The starting design is a nanobody modelled against HPr, a phosphocarrier protein from Bacillales. It sits on a mostly helical surface, using framework residues as well as its CDR loops. All structures and binding outcomes here are computed, not measured.

Target: MIEKKVVVGLPHGLHARPAANFVKLATTFKSEIKLVKNEKEANGKSIMGVMASAIAKGDEISLVANGVDEAEAIAALEKVLLEEE

Starting nanobody: QVQLQESGGGLVQPGGSLRLSCAASGSTHRILRRGWYRQPPGKQREWVATIAPLYGPDYADSVKGRFAISRDNAKNTVYLQMNDLKPEDTAVYYCNAIGILGDSWGQGTQVTVSS

Here is the predicted structure of the unmutated complex.
Amino acid sequence: MIEKKVVVGLPHGLHARPAANFVKLATTFKSEIKLVKNEKEANGKSIMGVMASAIAKGDEISLVANGVDEAEAIAALEKVLLEEE
Amino acid sequence: QVQLQESGGGLVQPGGSLRLSCAASGSTHRILRRGWYRQPPGKQREWVATIAPLYGPDYADSVKGRFAISRDNAKNTVYLQMNDLKPEDTAVYYCNAIGILGDSWGQGTQVTVSS
Repeated sequence: MIEKKVVVGLPHGLHARPAANFVKLATTFKSEIKLVKNEKEANGKSIMGVMASAIAKGDEISLVANGVDEAEAIAALEKVLLEEE
Repeated sequence: QVQLQESGGGLVQPGGSLRLSCAASGSTHRILRRGWYRQPPGKQREWVATIAPLYGPDYADSVKGRFAISRDNAKNTVYLQMNDLKPEDTAVYYCNAIGILGDSWGQGTQVTVSS
């Protein structure tokens, strides 16, 4: 299991298109993926869970991956959270 | 379906270099990303490097700065340039391809770093 703290760089946060892109990429990994904000967890493979998390630019969140490809998943998904659109 | 064939493994001295190749055939237009994993003796398979069309390469911390992943689209081949090899890099190296319909893996190629 890997947990990495990320300050979200997405200009409009993790909603709509960025949320869809994140979930699409996350579902290609075998690891369980979680986003944690204020001790509240969201399933990173659930579009409804991700959008409901209301993650915004500048939020410090935890990206959590647990599985055989957890290191690869963290590297890929962190880039999505840090990218400027 | 995608078929993968690794080559380029072998025995090398510490500090040496090897270049691994992974040729893909079959339905290669459905590949989302390609990469390398390795299985050291008596250990679980671990991630080494990934390359994808839409974003740059990524590396495990243990190989960053020493290994370089690249691709040749005309040959449907992915390479792993391994420089400054250490005994800890000894493993069976597997290439993979992650596709829309599933993952494909090569048979593995042995890399041994020893004096």

Numbering is sequential along each chain, not by an antibody scheme. The binder's Arg33, Tyr37 and Thr50 converge on the target's Glu72, while its Trp47 lies against target Ala71, Glu72 and Ala75. Binder Tyr55 rests on target Ala76, and binder Asp58 and Asp103 form salt bridges with target Lys79 and Lys30, respectively. Each mutation is made in the binder and compared with the baseline, the best design so far.

## G56S in CDR2

Q: Does G56S enhance predicted binding to the target?

A: No, it greatly reduces it. Gly56 only grazes target Lys79, and with serine there the binder finds no reliable pose. Serine adds a hydroxyl and restricts the backbone, which this version of the loop may not accommodate.

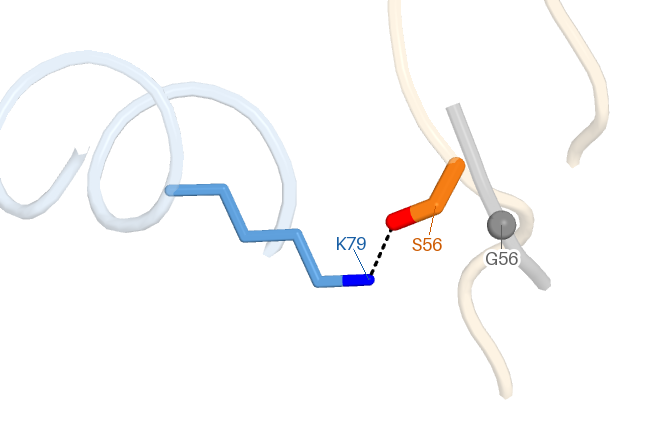
G56S beside target Lys79, with the old side chain gray, the new one orange and target residues blue. The close-ups each come from a single predicted structure, whose polar contacts are dashed; some don't hold up in repeat predictions, and the text doesn't count them.

## D103V in CDR3

Q: Is predicted binding better after D103V, or not?

A: Not. It's far worse. Valine cannot keep the aspartate's salt bridge to target Lys30, and the placement becomes uncertain. Either the lost charge or the branched, greasy replacement could be responsible.

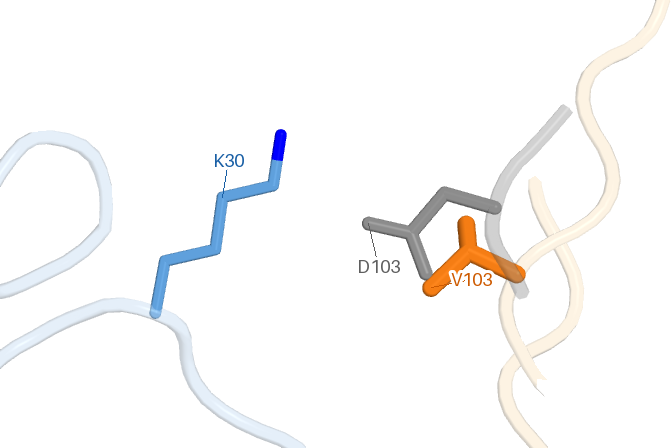
D103V with target Lys30.

## R33N in CDR1

Q: What does R33N do to predicted affinity?

A: It reduces it sharply. Arg33 hydrogen-bonds to the side chain and backbone of target Thr28, lies against Phe29 and forms a salt bridge with Glu72. Asparagine, short and neutral, probably cannot span these partners, and no dependable complex emerges.

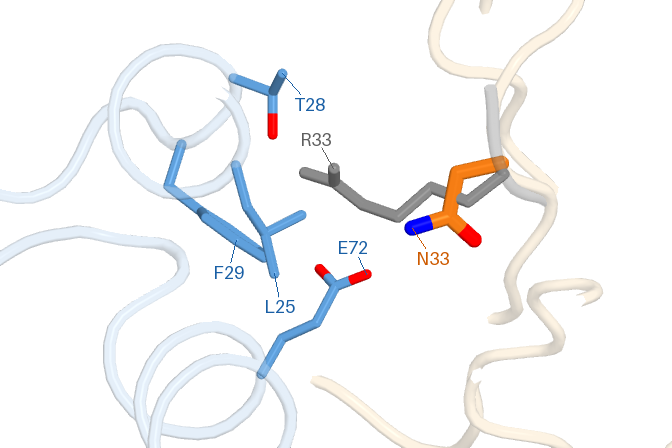
R33N laid onto the earlier design's pose, with target Leu25, Thr28, Phe29 and Glu72.

## L32F in CDR1

Q: The L32F mutant and the baseline are predicted to bind about equally. True or false?

A: False; the mutant fares much worse. Leu32 just brushes target Thr28, yet phenylalanine leaves the pose unresolved. A rigid ring may be too bulky here, though so light a contact explains little.

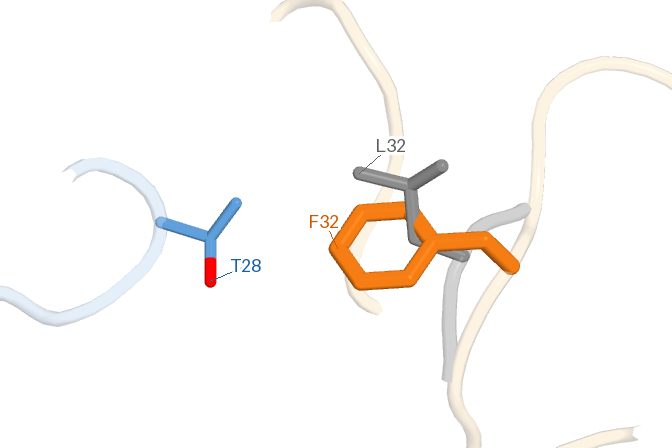
L32F laid onto the earlier design's pose, with target Thr28.

## T50L in CDR2

Q: Is the T50L mutant a weaker or stronger partner in the model?

A: Far weaker, it appears. Thr50 touches target Glu72 and hydrogen-bonds to it. Leucine is larger and offers that carboxylate no hydroxyl, which may be why the mutant has no convincing pose.

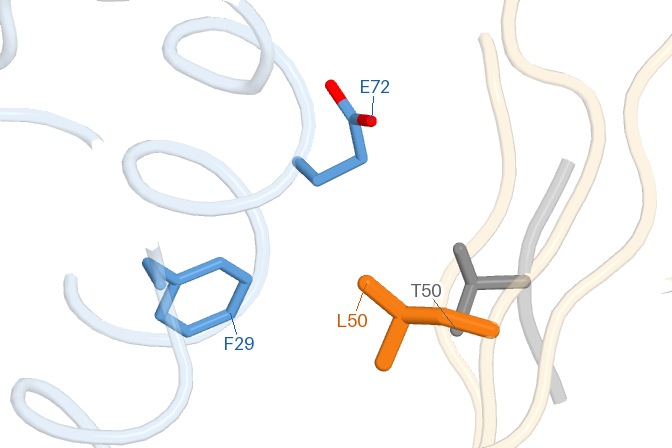
T50L with target Phe29 and Glu72.

## D58V in CDR2

Q: Does D58V enhance modelled binding?

A: Yes, it does, and it becomes the baseline. Valine gives up the salt bridge to target Lys79 but still rests against that residue and Ala75. Binder Leu54 and Tyr55 gain contact with target Val80, while binder Tyr37 and Thr50 lose their packing on Glu72. A small hydrophobic group probably suits the alanine and the lysine's hydrocarbon stem better than a charge does.

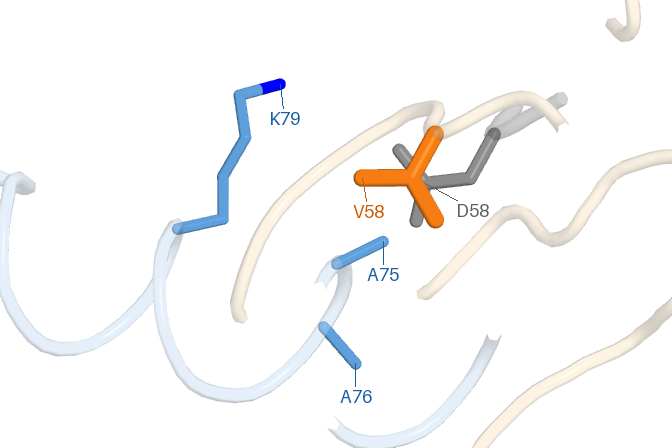
D58V with target Ala75, Ala76 and Lys79.

## R33Y in CDR1

Q: With Val58 in place, is predicted binding better after R33Y?

A: No, it's much worse. Tyrosine has bulk and a hydroxyl, but no positive charge for target Glu72. The binder loses its defined position, suggesting that a ring cannot replace arginine's links to Thr28, Phe29 and Glu72.

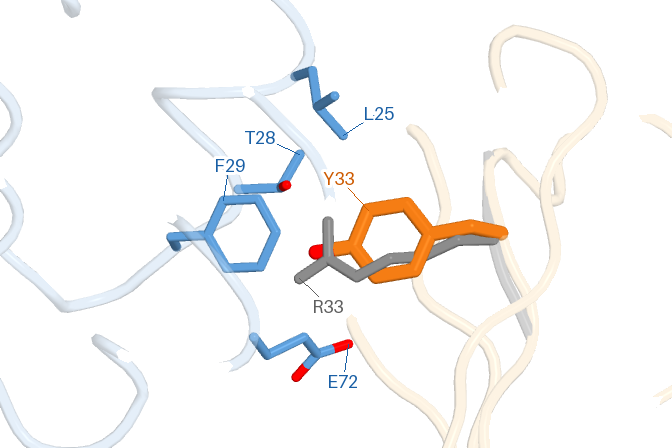
R33Y laid onto the earlier design's pose, with target Leu25, Thr28, Phe29 and Glu72.

## R33N on the Val58 baseline

Q: What does R33N do to predicted affinity in this setting?

A: It lowers it steeply, again leaving no trustworthy pose. Val58 apparently cannot make up for losing arginine's hold on target Thr28 and Glu72.

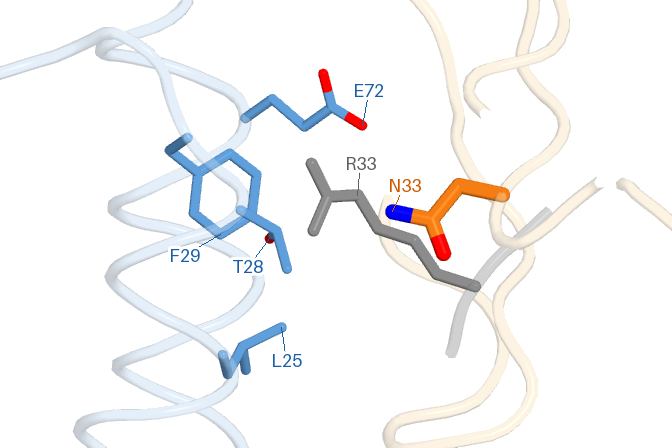
R33N with target Leu25, Thr28, Phe29 and Glu72.

## R33Q in CDR1

Q: The R33Q mutant should bind about as well as the baseline. True or false?

A: False; it is predicted to bind far worse, with no settled pose. Glutamine is longer than asparagine and can donate hydrogen bonds, but cannot form the salt bridge to target Glu72. The substitutions together suggest that this site needs arginine's combination of reach and charge.

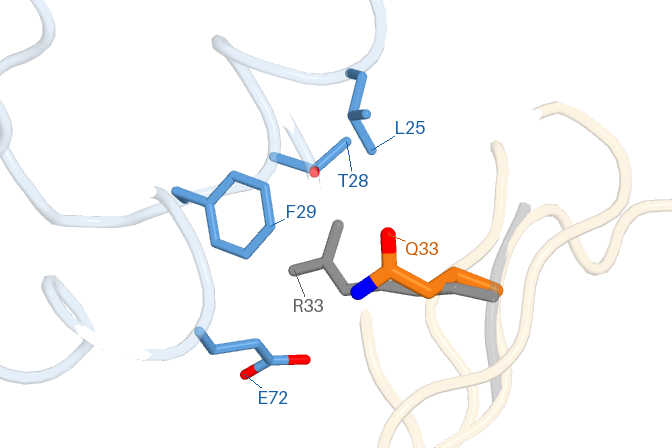
R33Q laid onto the earlier design's pose, with target Leu25, Thr28, Phe29 and Glu72.

## P53F in CDR2

Q: Is the P53F mutant a weaker or stronger predicted partner?

A: Stronger, it appears, so Phe53 joins Val58 in the baseline. Proline makes no lasting target contact, whereas phenylalanine lies against the target's helical Asn21 and Lys24. Binder Leu32 now packs on target Thr28, and Arg33 on Leu25 and Thr28. In exchange, binder Leu54 leaves target Val80, and Tyr55 leaves Leu25 and Ala76. Both the added ring and the removal of proline's backbone constraint could contribute.

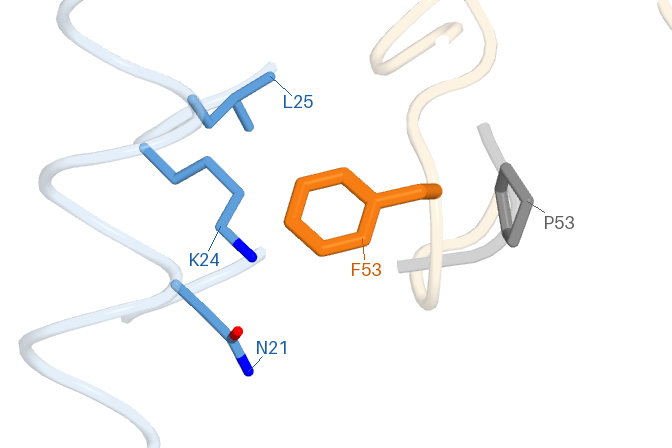
P53F with target Asn21, Lys24 and Leu25.

## G99Q in CDR3

Q: Does G99Q enhance predicted binding?

A: No, it greatly reduces it, although neither residue steadily touches the target. Binder Leu32 comes off target Lys24 and Thr28, and Arg33 off Leu25. Binder Tyr55 gains Leu25 and Asp103 pairs with target Lys30, evidently without compensating. The effect seems indirect, perhaps through the shape of CDR3.

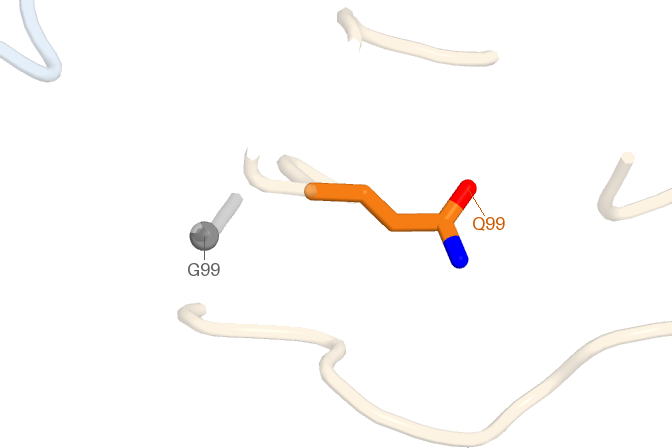
G99Q, with no target residue close enough to draw.

## D103S in CDR3

Q: Is computed binding better after D103S, or not?

A: Not better; about unchanged, so the baseline keeps aspartate. Asp103 is by now only skimming target Lys30, and serine makes no stable contact. The charge looks dispensable here. The earlier valine differs in both chemistry and background, so the cause of its failure stays open.

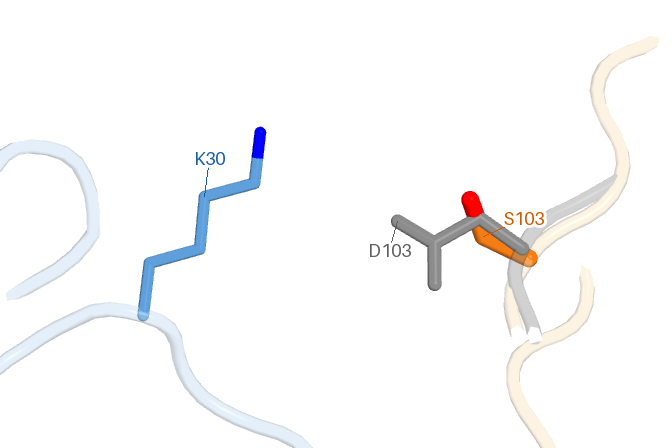
D103S with target Lys30.

## G56S on the Phe53 and Val58 baseline

Q: What does G56S do to predicted affinity now?

A: It raises it, and Ser56 is carried forward. Where glycine hardly reaches target Lys79 and Glu83, serine hydrogen-bonds to both, with a backbone hydrogen bond to Glu83 as well. Binder Leu54 gains packing on target Glu85, and Tyr55 on Lys79. Binder Phe53 loses its packing on Asn21 and Lys24, and Tyr55 on Asn21.

The same mutation fares badly in the starting design. Phe53, Val58 or both presumably position the loop so that the hydroxyl finds partners.

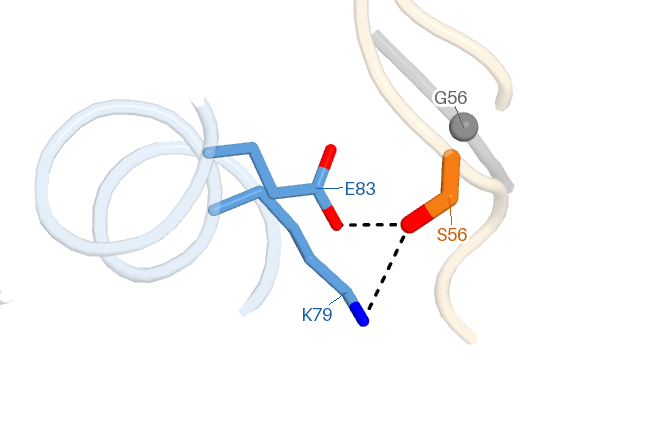
G56S with target Lys79 and Glu83.

## G99Q on the Ser56 baseline

Q: Here the G99Q mutant and the baseline are predicted to bind about equally. True or false?

A: False; the mutant is far worse, and position 99 still has no steady target contact. Binder Leu32 again lets go of target Lys24 and Thr28, and Tyr37 loses packing on Glu72, while Tyr55 picks up Leu25 and Ala76. The repeat suggests that Gly99 helps keep CDR1 seated.

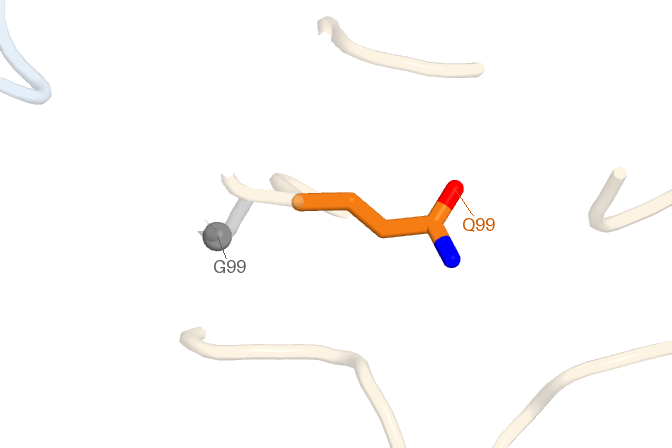
G99Q, with no target residue near enough to show.

## L32W in CDR1

Q: Is the L32W mutant a weaker or stronger partner, as modelled?

A: Much weaker, it appears. Leucine fits against target Lys24 and Thr28, but tryptophan keeps only Thr28. Binder Tyr37, Ala52 and Leu54 lose packing on target Glu72, Leu25 and Glu85, respectively, though Tyr55 gains Leu25 and Ala76. As with phenylalanine, a large ring seems to fit poorly against this helix.

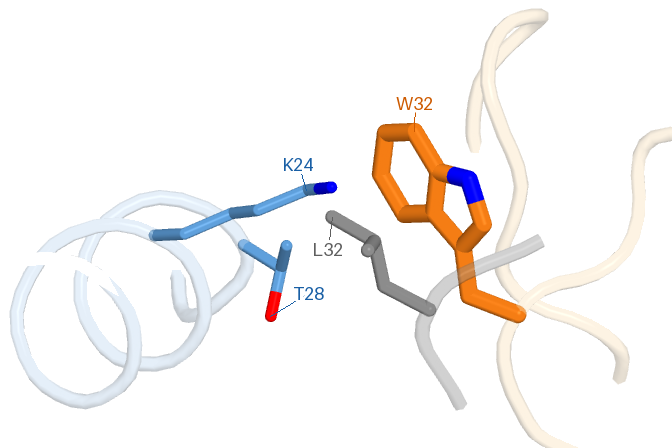
L32W with target Lys24 and Thr28.

## R30S in CDR1

Q: Does R30S enhance predicted binding?

A: No, it is essentially unaltered, and the baseline keeps Arg30. Neither arginine nor serine makes a persistent target contact here, which probably explains why length and charge matter so little.

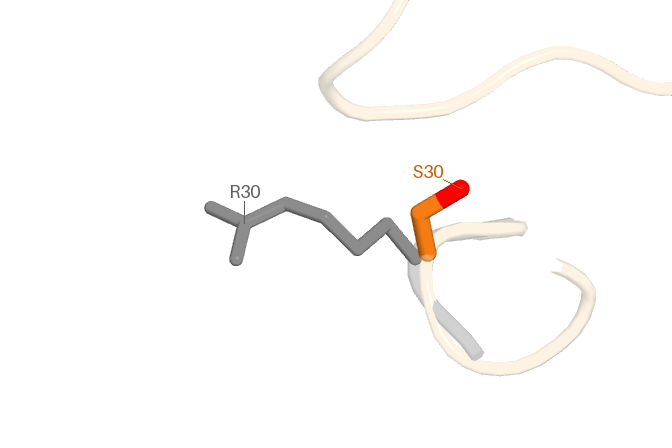
R30S, with no target residue within drawing range.

## T50Y in CDR2

Q: Is predicted binding better after T50Y, or not?

A: Not. It's far worse, with no credible pose. Tyrosine retains a hydroxyl but holds it much farther out than threonine does, probably too far for the hydrogen bond to target Glu72. Together with leucine, it points to a site with little spare room.

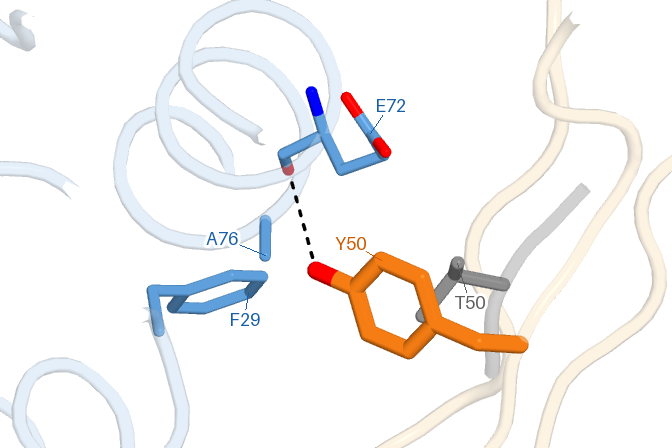
T50Y with target Phe29, Glu72 and Ala76.

## P57I in CDR2

Q: What does P57I do to computed affinity?

A: It reduces it greatly. Proline scarcely touches target Lys79, whereas isoleucine makes a backbone hydrogen bond to it, and binder Phe53 returns to target Asn21 and Lys24. However, binder Ala52 loses target Leu25, Leu54 loses Glu85, and Tyr55 loses its hydrogen bond to Asn21. Proline's rigidity may organize the loop, which would outweigh the new bond.

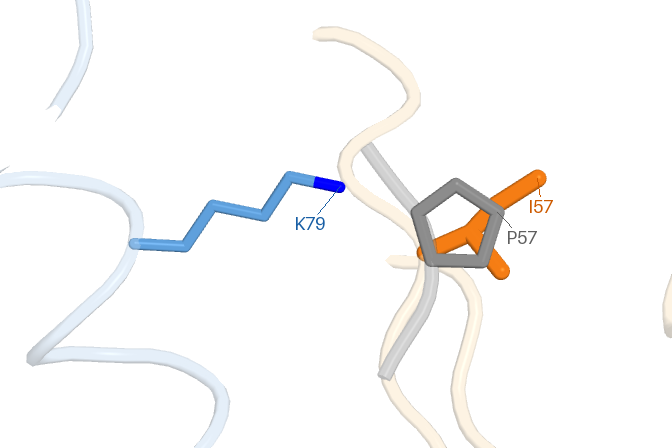
P57I with target Lys79.

## What this target favors

The best design combines P53F, G56S and D58V, all in CDR2. It has a confidently modelled interface and is predicted to bind far better than the start.

Final nanobody: QVQLQESGGGLVQPGGSLRLSCAASGSTHRILRRGWYRQPPGKQREWVATIAFLYSPVYADSVKGRFAISRDNAKNTVYLQMNDLKPEDTAVYYCNAIGILGDSWGQGTQVTVSS

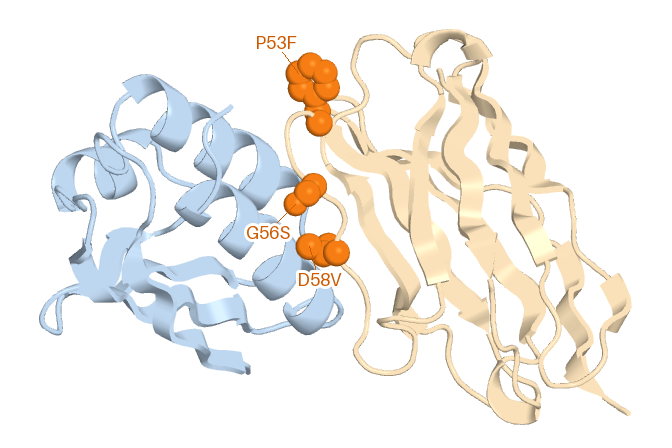
The whole final complex, with the target pale blue, the binder pale orange and side chains that differ from the start as orange spheres.

The predictions favor a polar core around the target's Glu72, with a salt bridge from binder Arg33 and hydrogen bonds from Tyr37 and the compact Thr50. Arg33 also ties in target Leu25, Thr28 and Phe29.

Around that core, they favor close nonpolar packing. Binder Trp47 covers target Ala71, Glu72 and Ala75, the small Val58 fits Ala75, Ala76 and Lys79, and the mid-sized Leu32 meets Lys24 and Thr28. In CDR2, Tyr55 links target Asn21 with Lys79, Val80 and Glu83, and Ser56 hydrogen-bonds to Lys79 and Glu83. That serine helps only in the background containing Phe53 and Val58. Phe53 itself ends without a steady target contact, so it may act through loop shape.

The predictions disfavor neutral replacements for binder Arg33, larger side chains at 50, aromatic rings at 32 and, in the starting design, valine at 103. They also favor keeping Pro57 and Gly99, which appear to support the interface while making little or no contact themselves. Serine is tolerated at binder positions 30 and 103 in the later designs, but brings no predicted gain.